Engineer: This site on a type II BrnT toxin from Thermodesulfobacteriota mixes aromatic rings, which favor burial, with acidic side chains, which prefer water. How does a nanobody accommodate both?

The target: MDIWHTLNGFDFVWDEKKARKNLISHNISFEEACEVFFDPFYKLEDASRHGEERRGLIGYSESGRMLYVVSVEKGDEAWRIVSARKAVKKERRQYEEENDFV

The starting nanobody: QVQLQESGGGLVQPGGSLRLSCAASGLGNRKFGGGWFRQAPGKEREFVAMIMSSGSFTDYADSVKGRFTISRDNGKNTVYLQMDSLKPEDTAVYYCAARVFTPSIYDYRSGNLSWGQGTQVTVSS

Here is the predicted structure of the unmutated complex.
Amino acid sequence: MDIWHTLNGFDFVWDEKKARKNLISHNISFEEACEVFFDPFYKLEDASRHGEERRGLIGYSESGRMLYVVSVEKGDEAWRIVSARKAVKKERRQYEEENDFV
Amino acid sequence: QVQLQESGGGLVQPGGSLRLSCAASGLGNRKFGGGWFRQAPGKEREFVAMIMSSGSFTDYADSVKGRFTISRDNGKNTVYLQMDSLKPEDTAVYYCAARVFTPSIYDYRSGNLSWGQGTQVTVSS
Repeated sequence: MDIWHTLNGFDFVWDEKKARKNLISHNISFEEACEVFFDPFYKLEDASRHGEERRGLIGYSESGRMLYVVSVEKGDEAWRIVSARKAVKKERRQYEEENDFV
Repeated sequence: QVQLQESGGGLVQPGGSLRLSCAASGLGNRKFGGGWFRQAPGKEREFVAMIMSSGSFTDYADSVKGRFTISRDNGKNTVYLQMDSLKPEDTAVYYCAARVFTPSIYDYRSGNLSWGQGTQVTVSS
């Protein structure tokens, strides 16, 4: 069953069972995962798997956890949240040391 | 177009203080979150501090933690960097960077980060 969530005027959607599994496995709700989209310095990367286009976001939640959030665009107006976990050291380095000053 | 205007740079003695400001224009009612980067001569630009658009979370580079404080004023769309206990190693051009959040998935595809022009901070013994 799809769950819809609105944060800061953006619509997010996810599968209820995936969100429950993610909370059990990673102790991260998809509501918290949505917050990463509003980190002013989030990093995007290609997270595509098995022929499905996916985006990985690395950034901070409001509670100060750095997360890796996998999402898929749903039309022009929403993000489908697929998974969320704590960022690993390599990803934290990506966030902190990689610069897009061009 | 969103434009960022930095101010507050200058020359200061070691141990002194400066307060940098980054005022955003062209926002309308959009939310504003951002941070500061710096670049010393001959070095790569490095992260200094960031604040979430809500103001709920801040982060700092290890080299400035405990000496610098980032804050913002929602009413004026301004981000501040209070720099205390300044050292010669803090000498750099300081750049404000910010992202304006709108309800548009296009912003996330294009990665629209805005940059200020930079303000010089010189800490001279």

Analyst: All structures and outcomes here come from comparing computed models, not from measurement. Numbering runs sequentially along each chain, with no antibody scheme. Each round makes swaps in the template, the leading binder at that point.

Engineer: What does A97F in CDR3 do?

Analyst: It is predicted to bind more weakly. The binder's A97 rests against target F41, and with phenylalanine there is no reliable docked model. A second ring may simply not fit.

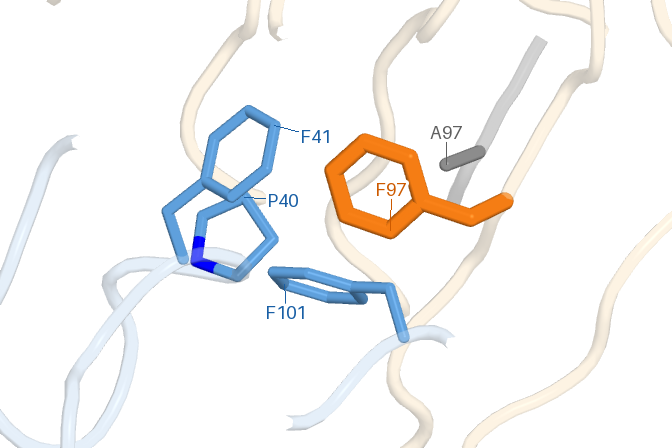
A97F near target P40, F41 and F101, with the old side chain gray, the new one orange and target residues blue. Throughout, dashed lines are the polar contacts of just the one model drawn; only those that persist from model to model count as bonds in the text.

Engineer: And L113W, further along CDR3?

Analyst: Weaker binding is predicted here too. The leucine also meets target F41, and tryptophan leaves the placement uncertain, again suggesting limited room around that ring.

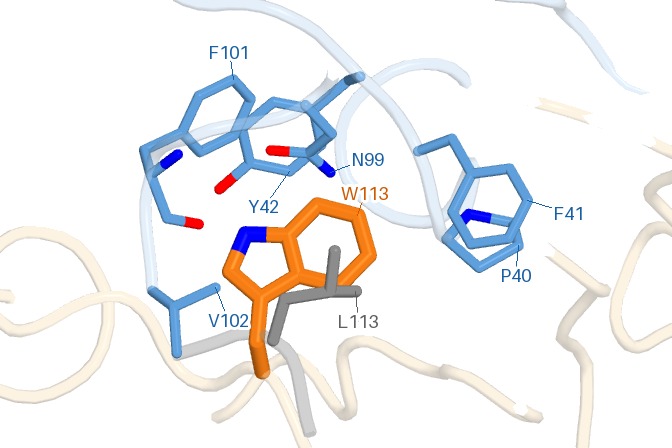
L113W near target P40, F41 and Y42.

Engineer: What about G35L in CDR1, M50I in CDR2 and I105A in CDR3?

Analyst: The trio is expected to bind more weakly. In the template, G35 grazes target F41, M50 covers P40 and F41, and I105 meets E73, D76 and W79. The variant has no dependable docking, and no single swap can be blamed.

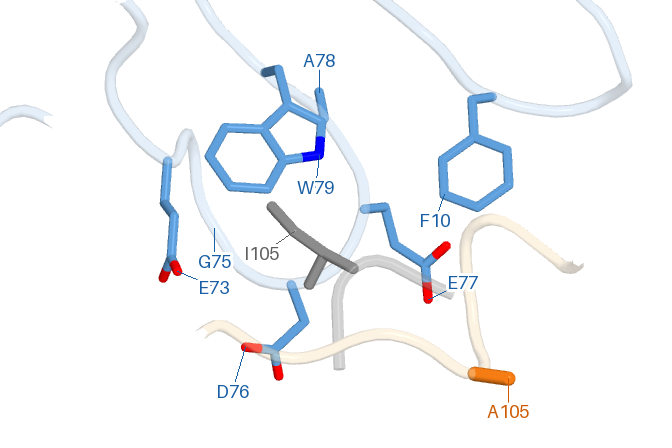
I105A, with the variant laid onto the earlier pose, near target E73, D76 and W79.

Engineer: Y108N trades a CDR3 ring for a small amide. What happens?

Analyst: Predicted binding is about unchanged, so the template stays. The tyrosine lies against target F10, F37, Y42 and W79 and hydrogen-bonds to the F37 backbone; asparagine keeps only W79. Binder R109 also loses its salt bridge to target D76, while binder F101 picks up target F10. The contacts don't explain why so much loss costs so little.

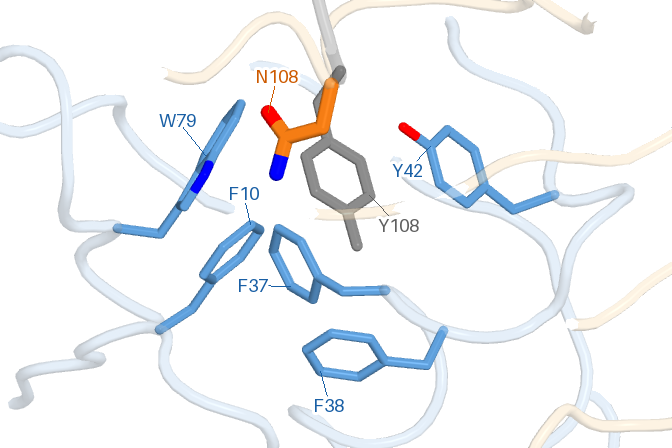
Y108N near target F10, F37, Y42 and W79.

Engineer: How do G35K, S54E and A97P fare?

Analyst: They are predicted to bind more weakly, with no trustworthy arrangement. Binder S54 in CDR2 hydrogen-bonds to target E62, which a glutamate might repel. The other swaps both border target F41, however, so the cause stays open.

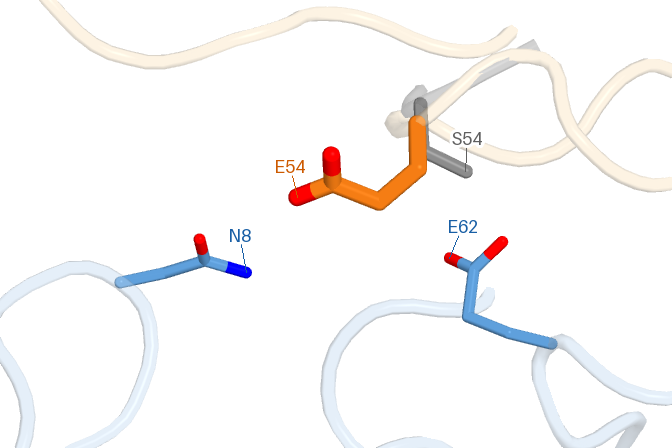
S54E near target N8 and E62.

Engineer: And G35D with R99I and D107E in CDR3?

Analyst: That variant is predicted to bind much more weakly. Binder R99 lies along target P40 and Y42 and hydrogen-bonds to the P40 backbone, which an isoleucine side chain cannot do. G35D puts a charge beside target F41, while D107 only brushes Y42. Without a credible docked model, these remain suspects.

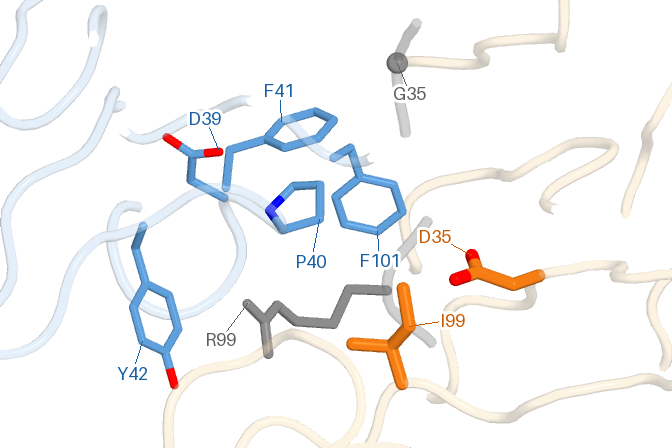
R99I and G35D near target P40, F41 and Y42.

Engineer: What comes of T102I and R109L, both in CDR3?

Analyst: Modelled binding stays about level, and neither is kept. Binder position 102 skims target F10 either way. R109 forms salt bridges with target E73 and D76, whereas leucine settles against F37, Y42, R55, L57 and W79. Nonpolar contact may roughly repay the lost charge pairs.

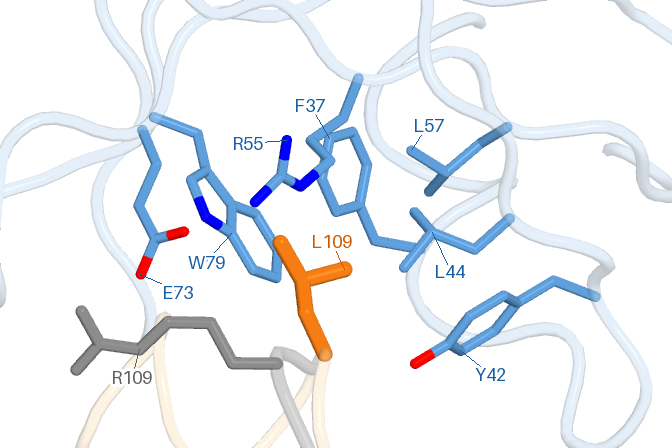
R109L near target F37, Y42, R55, L57, E73 and W79.

Engineer: What about P103R in the same loop?

Analyst: It is predicted to bind more tightly and becomes the template. Proline touches target G9, while arginine lies against F10, and binder R109 loses its salt bridge to D76. The long side chain may cover the ring usefully; no new salt bridge accounts for the gain.

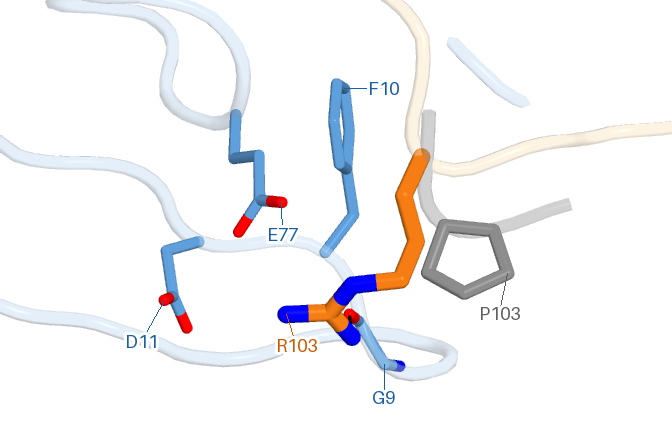
P103R near target G9, F10, D11 and E77.

Engineer: How does that template take I105P?

Analyst: The prediction is weaker binding. Isoleucine here reaches target E73, A78 and W79, but proline retains only W79. Binder Y108 gains target L44, apparently too little to compensate.

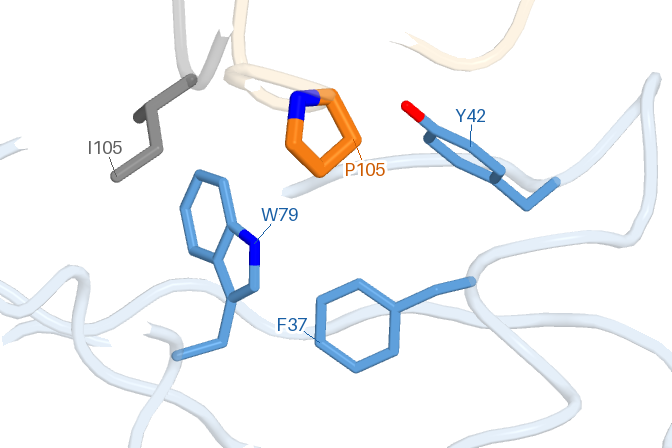
I105P, with the old binder laid onto the new pose, near target F37, Y42 and W79.

Engineer: And T102S with R109F?

Analyst: Tighter binding is predicted, and both carry forward. Binder position 102 still only skims target F10. R109 pairs with target E73 but sits near the like-charged R55; phenylalanine instead nestles against F37, Y42, L44, R55, L57 and W79. A ring plausibly suits this largely nonpolar patch. Leucine reaches it too, but with a different partner swap and template, so the credit belongs to the pair.

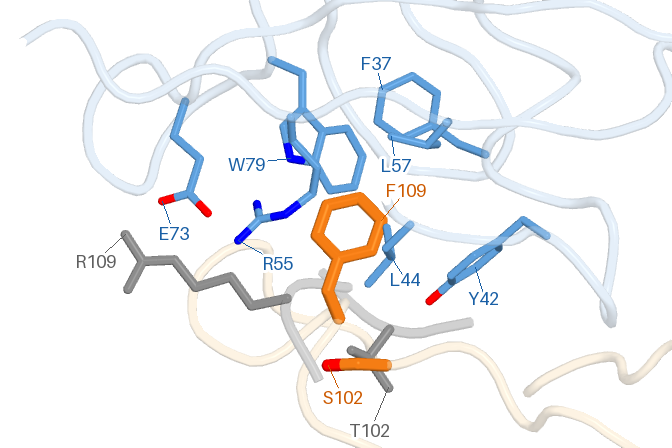
R109F and T102S, with target F37, Y42, L44, R55, L57 and W79.

Engineer: What does K31I in CDR1 do?

Analyst: This one is expected to bind more tightly and is kept. Neither side chain makes lasting contact with the target, so the effect looks indirect, perhaps through loop shape. Binder F32 gains target N8 and F38, and binder M50 gains Y60. Meanwhile binder D59 loses its hydrogen bond to target Y60, and binder F101 leaves D39 and P40.

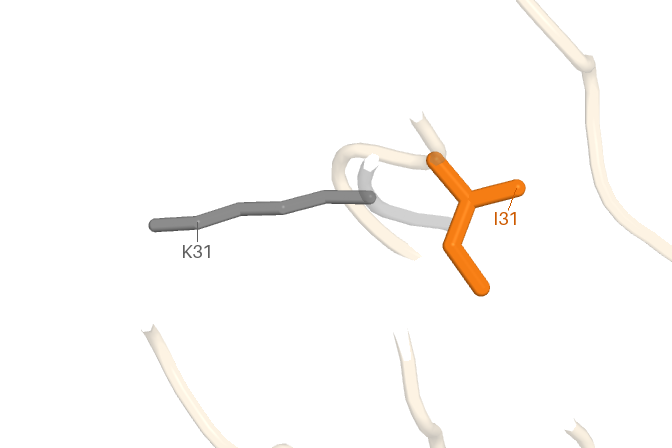
K31I, with no target residue close enough to be drawn.

Engineer: What about M50Y with R99W?

Analyst: Together they are predicted to bind far more weakly, and the docking becomes unreliable. M50 fits against target P40, F41, Y60 and F101, while R99 hydrogen-bonds to the backbone of P40 and Y42. Rigid rings could crowd that region or disrupt those bonds.

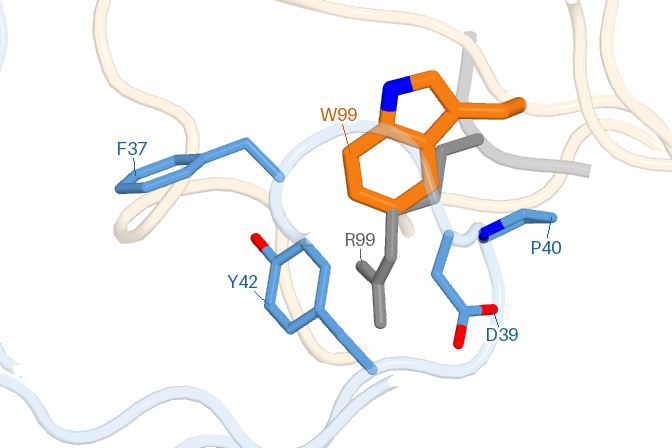
R99W near target F37, D39, P40 and Y42.

Engineer: And M50V, M52W and S54R, all in CDR2?

Analyst: Again the models predict much weaker binding, with no settled placement. In the template, M50 bridges target F41 and Y60, M52 meets D39, Y60, S61 and E62, and S54 hydrogen-bonds to E62. Flexible methionines may fit this surface especially well, but the swaps cannot be separated.

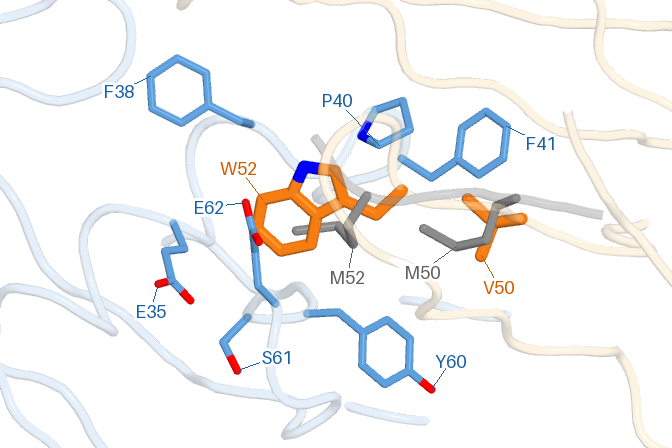
M52W and M50V near target P40, F41, Y60, S61 and E62.

Engineer: What happens with G33Y in CDR1?

Analyst: It is predicted to bind more weakly. Glycine grazes target P40, whereas tyrosine presses against F38 and P40. Binder S53 gains a hydrogen bond to target E62 and binder F109 gains R55, but F32 loses target N8 and F38, and M50 loses Y60. Those are the contacts that arrive with K31I, so the new ring seems to displace useful ones.

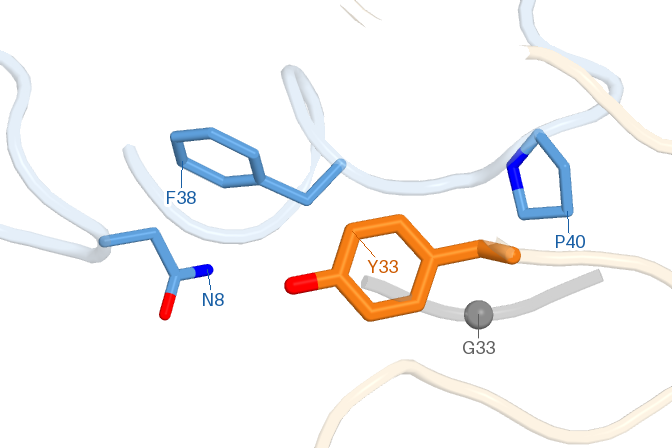
G33Y near target N8, F38 and P40.

Engineer: What does I105P do on the present template?

Analyst: Predicted binding hardly moves, and the swap is not kept. Isoleucine now only brushes target F10 and W79, and proline makes no persistent contact. Unlike before, there is probably little to lose.

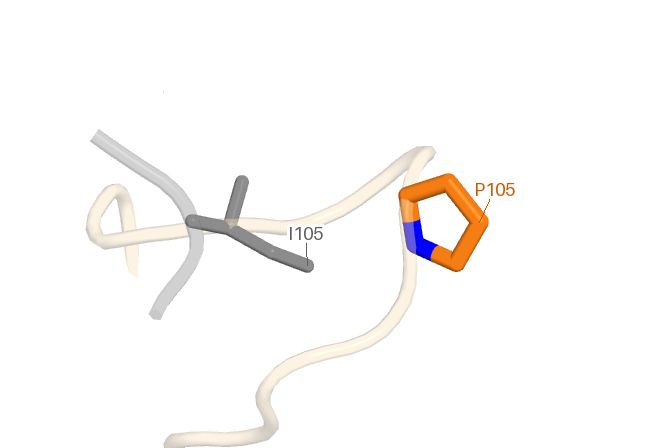
I105P, with the old binder laid onto the new pose and no target residue close enough to be drawn.

Engineer: And I105P combined with G34A in CDR1 and S54R?

Analyst: The combination is predicted to bind more tightly and becomes the template. R54 keeps serine's backbone hydrogen bond to target E62, lies along that residue and adds a salt bridge to E35. Binder position 34 still grazes target P40 and F41, P105 meets F10, and L113 gains P40. Binder S56 rearranges its hydrogen bonding to target E62. The salt bridge is an appealing explanation, but S54R is never tested alone and also appears in the much weaker CDR2 trio.

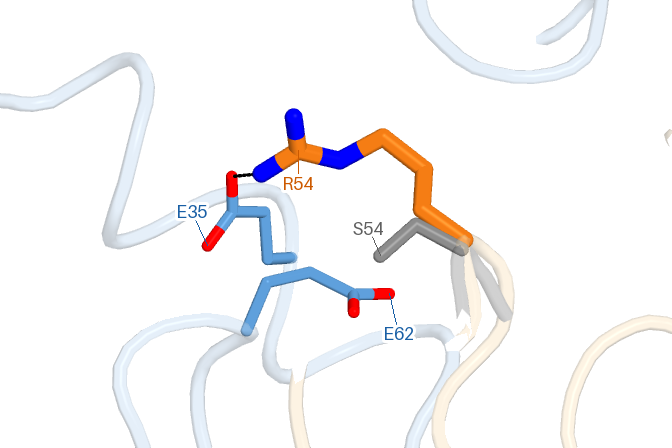
S54R near target E35 and E62.

Engineer: What about F32S, F57W and L113W?

Analyst: Much weaker binding is predicted, without a believable docked model. F32S removes a ring from target N8, F10 and F38. F57W enlarges a CDR2 residue lying against target Y60, E62 and G64. L113W, beside target P40 and F41, is already unfavorable alone on the starting binder, though its share here is unknown.

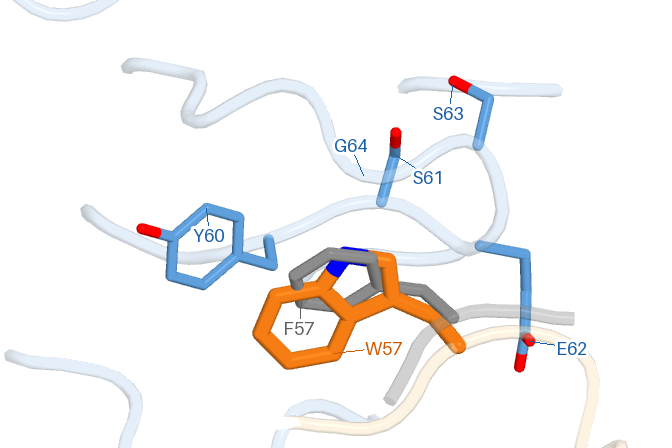
F57W near target Y60, E62 and G64.

Engineer: Which design leads overall?

Analyst: The one carrying K31I, G34A, S54R, T102S, P103R, I105P and R109F. It is predicted to bind much more tightly than the start, with a confidently modelled interface.

Its sequence: QVQLQESGGGLVQPGGSLRLSCAASGLGNRIFGAGWFRQAPGKEREFVAMIMSRGSFTDYADSVKGRFTISRDNGKNTVYLQMDSLKPEDTAVYYCAARVFSRSPYDYFSGNLSWGQGTQVTVSS

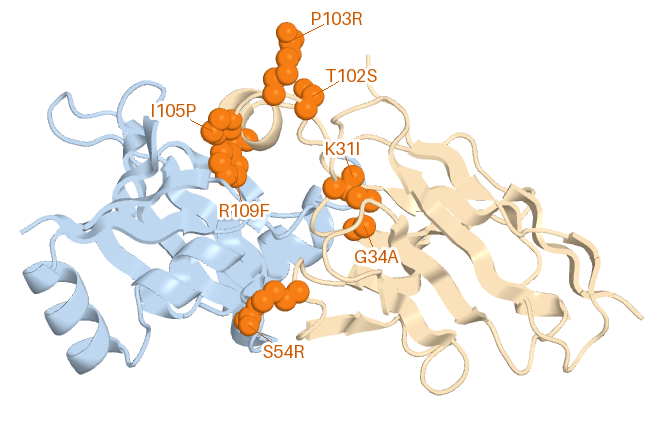
The final complex, with the target pale blue, the binder pale orange and side chains that differ from the start as orange spheres.

Engineer: So what does this target want from a binder?

Analyst: The predictions favor a close nonpolar fit around target P40 and F41, supplied by binder M50, A97, L113 and framework F37, with R99 hydrogen-bonding to the P40 backbone. Target F10 is covered by binder F32, F101 and P105, while target F37 and W79 take a ring at binder position 109. Binder M52 and F57 lie against target Y60. The acidic edge suits hydrogen-bonding residues at binder 53, 54 and 56 around target E62, with arginine at 54 reaching E35. Arginine at binder 103 and isoleucine at 31 each improve predicted binding alone, though neither is a main contact in the final model.

The predictions disfavor large rings at binder 33, 97 and 113. Every variant altering binder G35, M50 or R99 is also predicted to bind more weakly, though always with other swaps present. Around target F41, the models favor preserving the existing fit over adding bulk.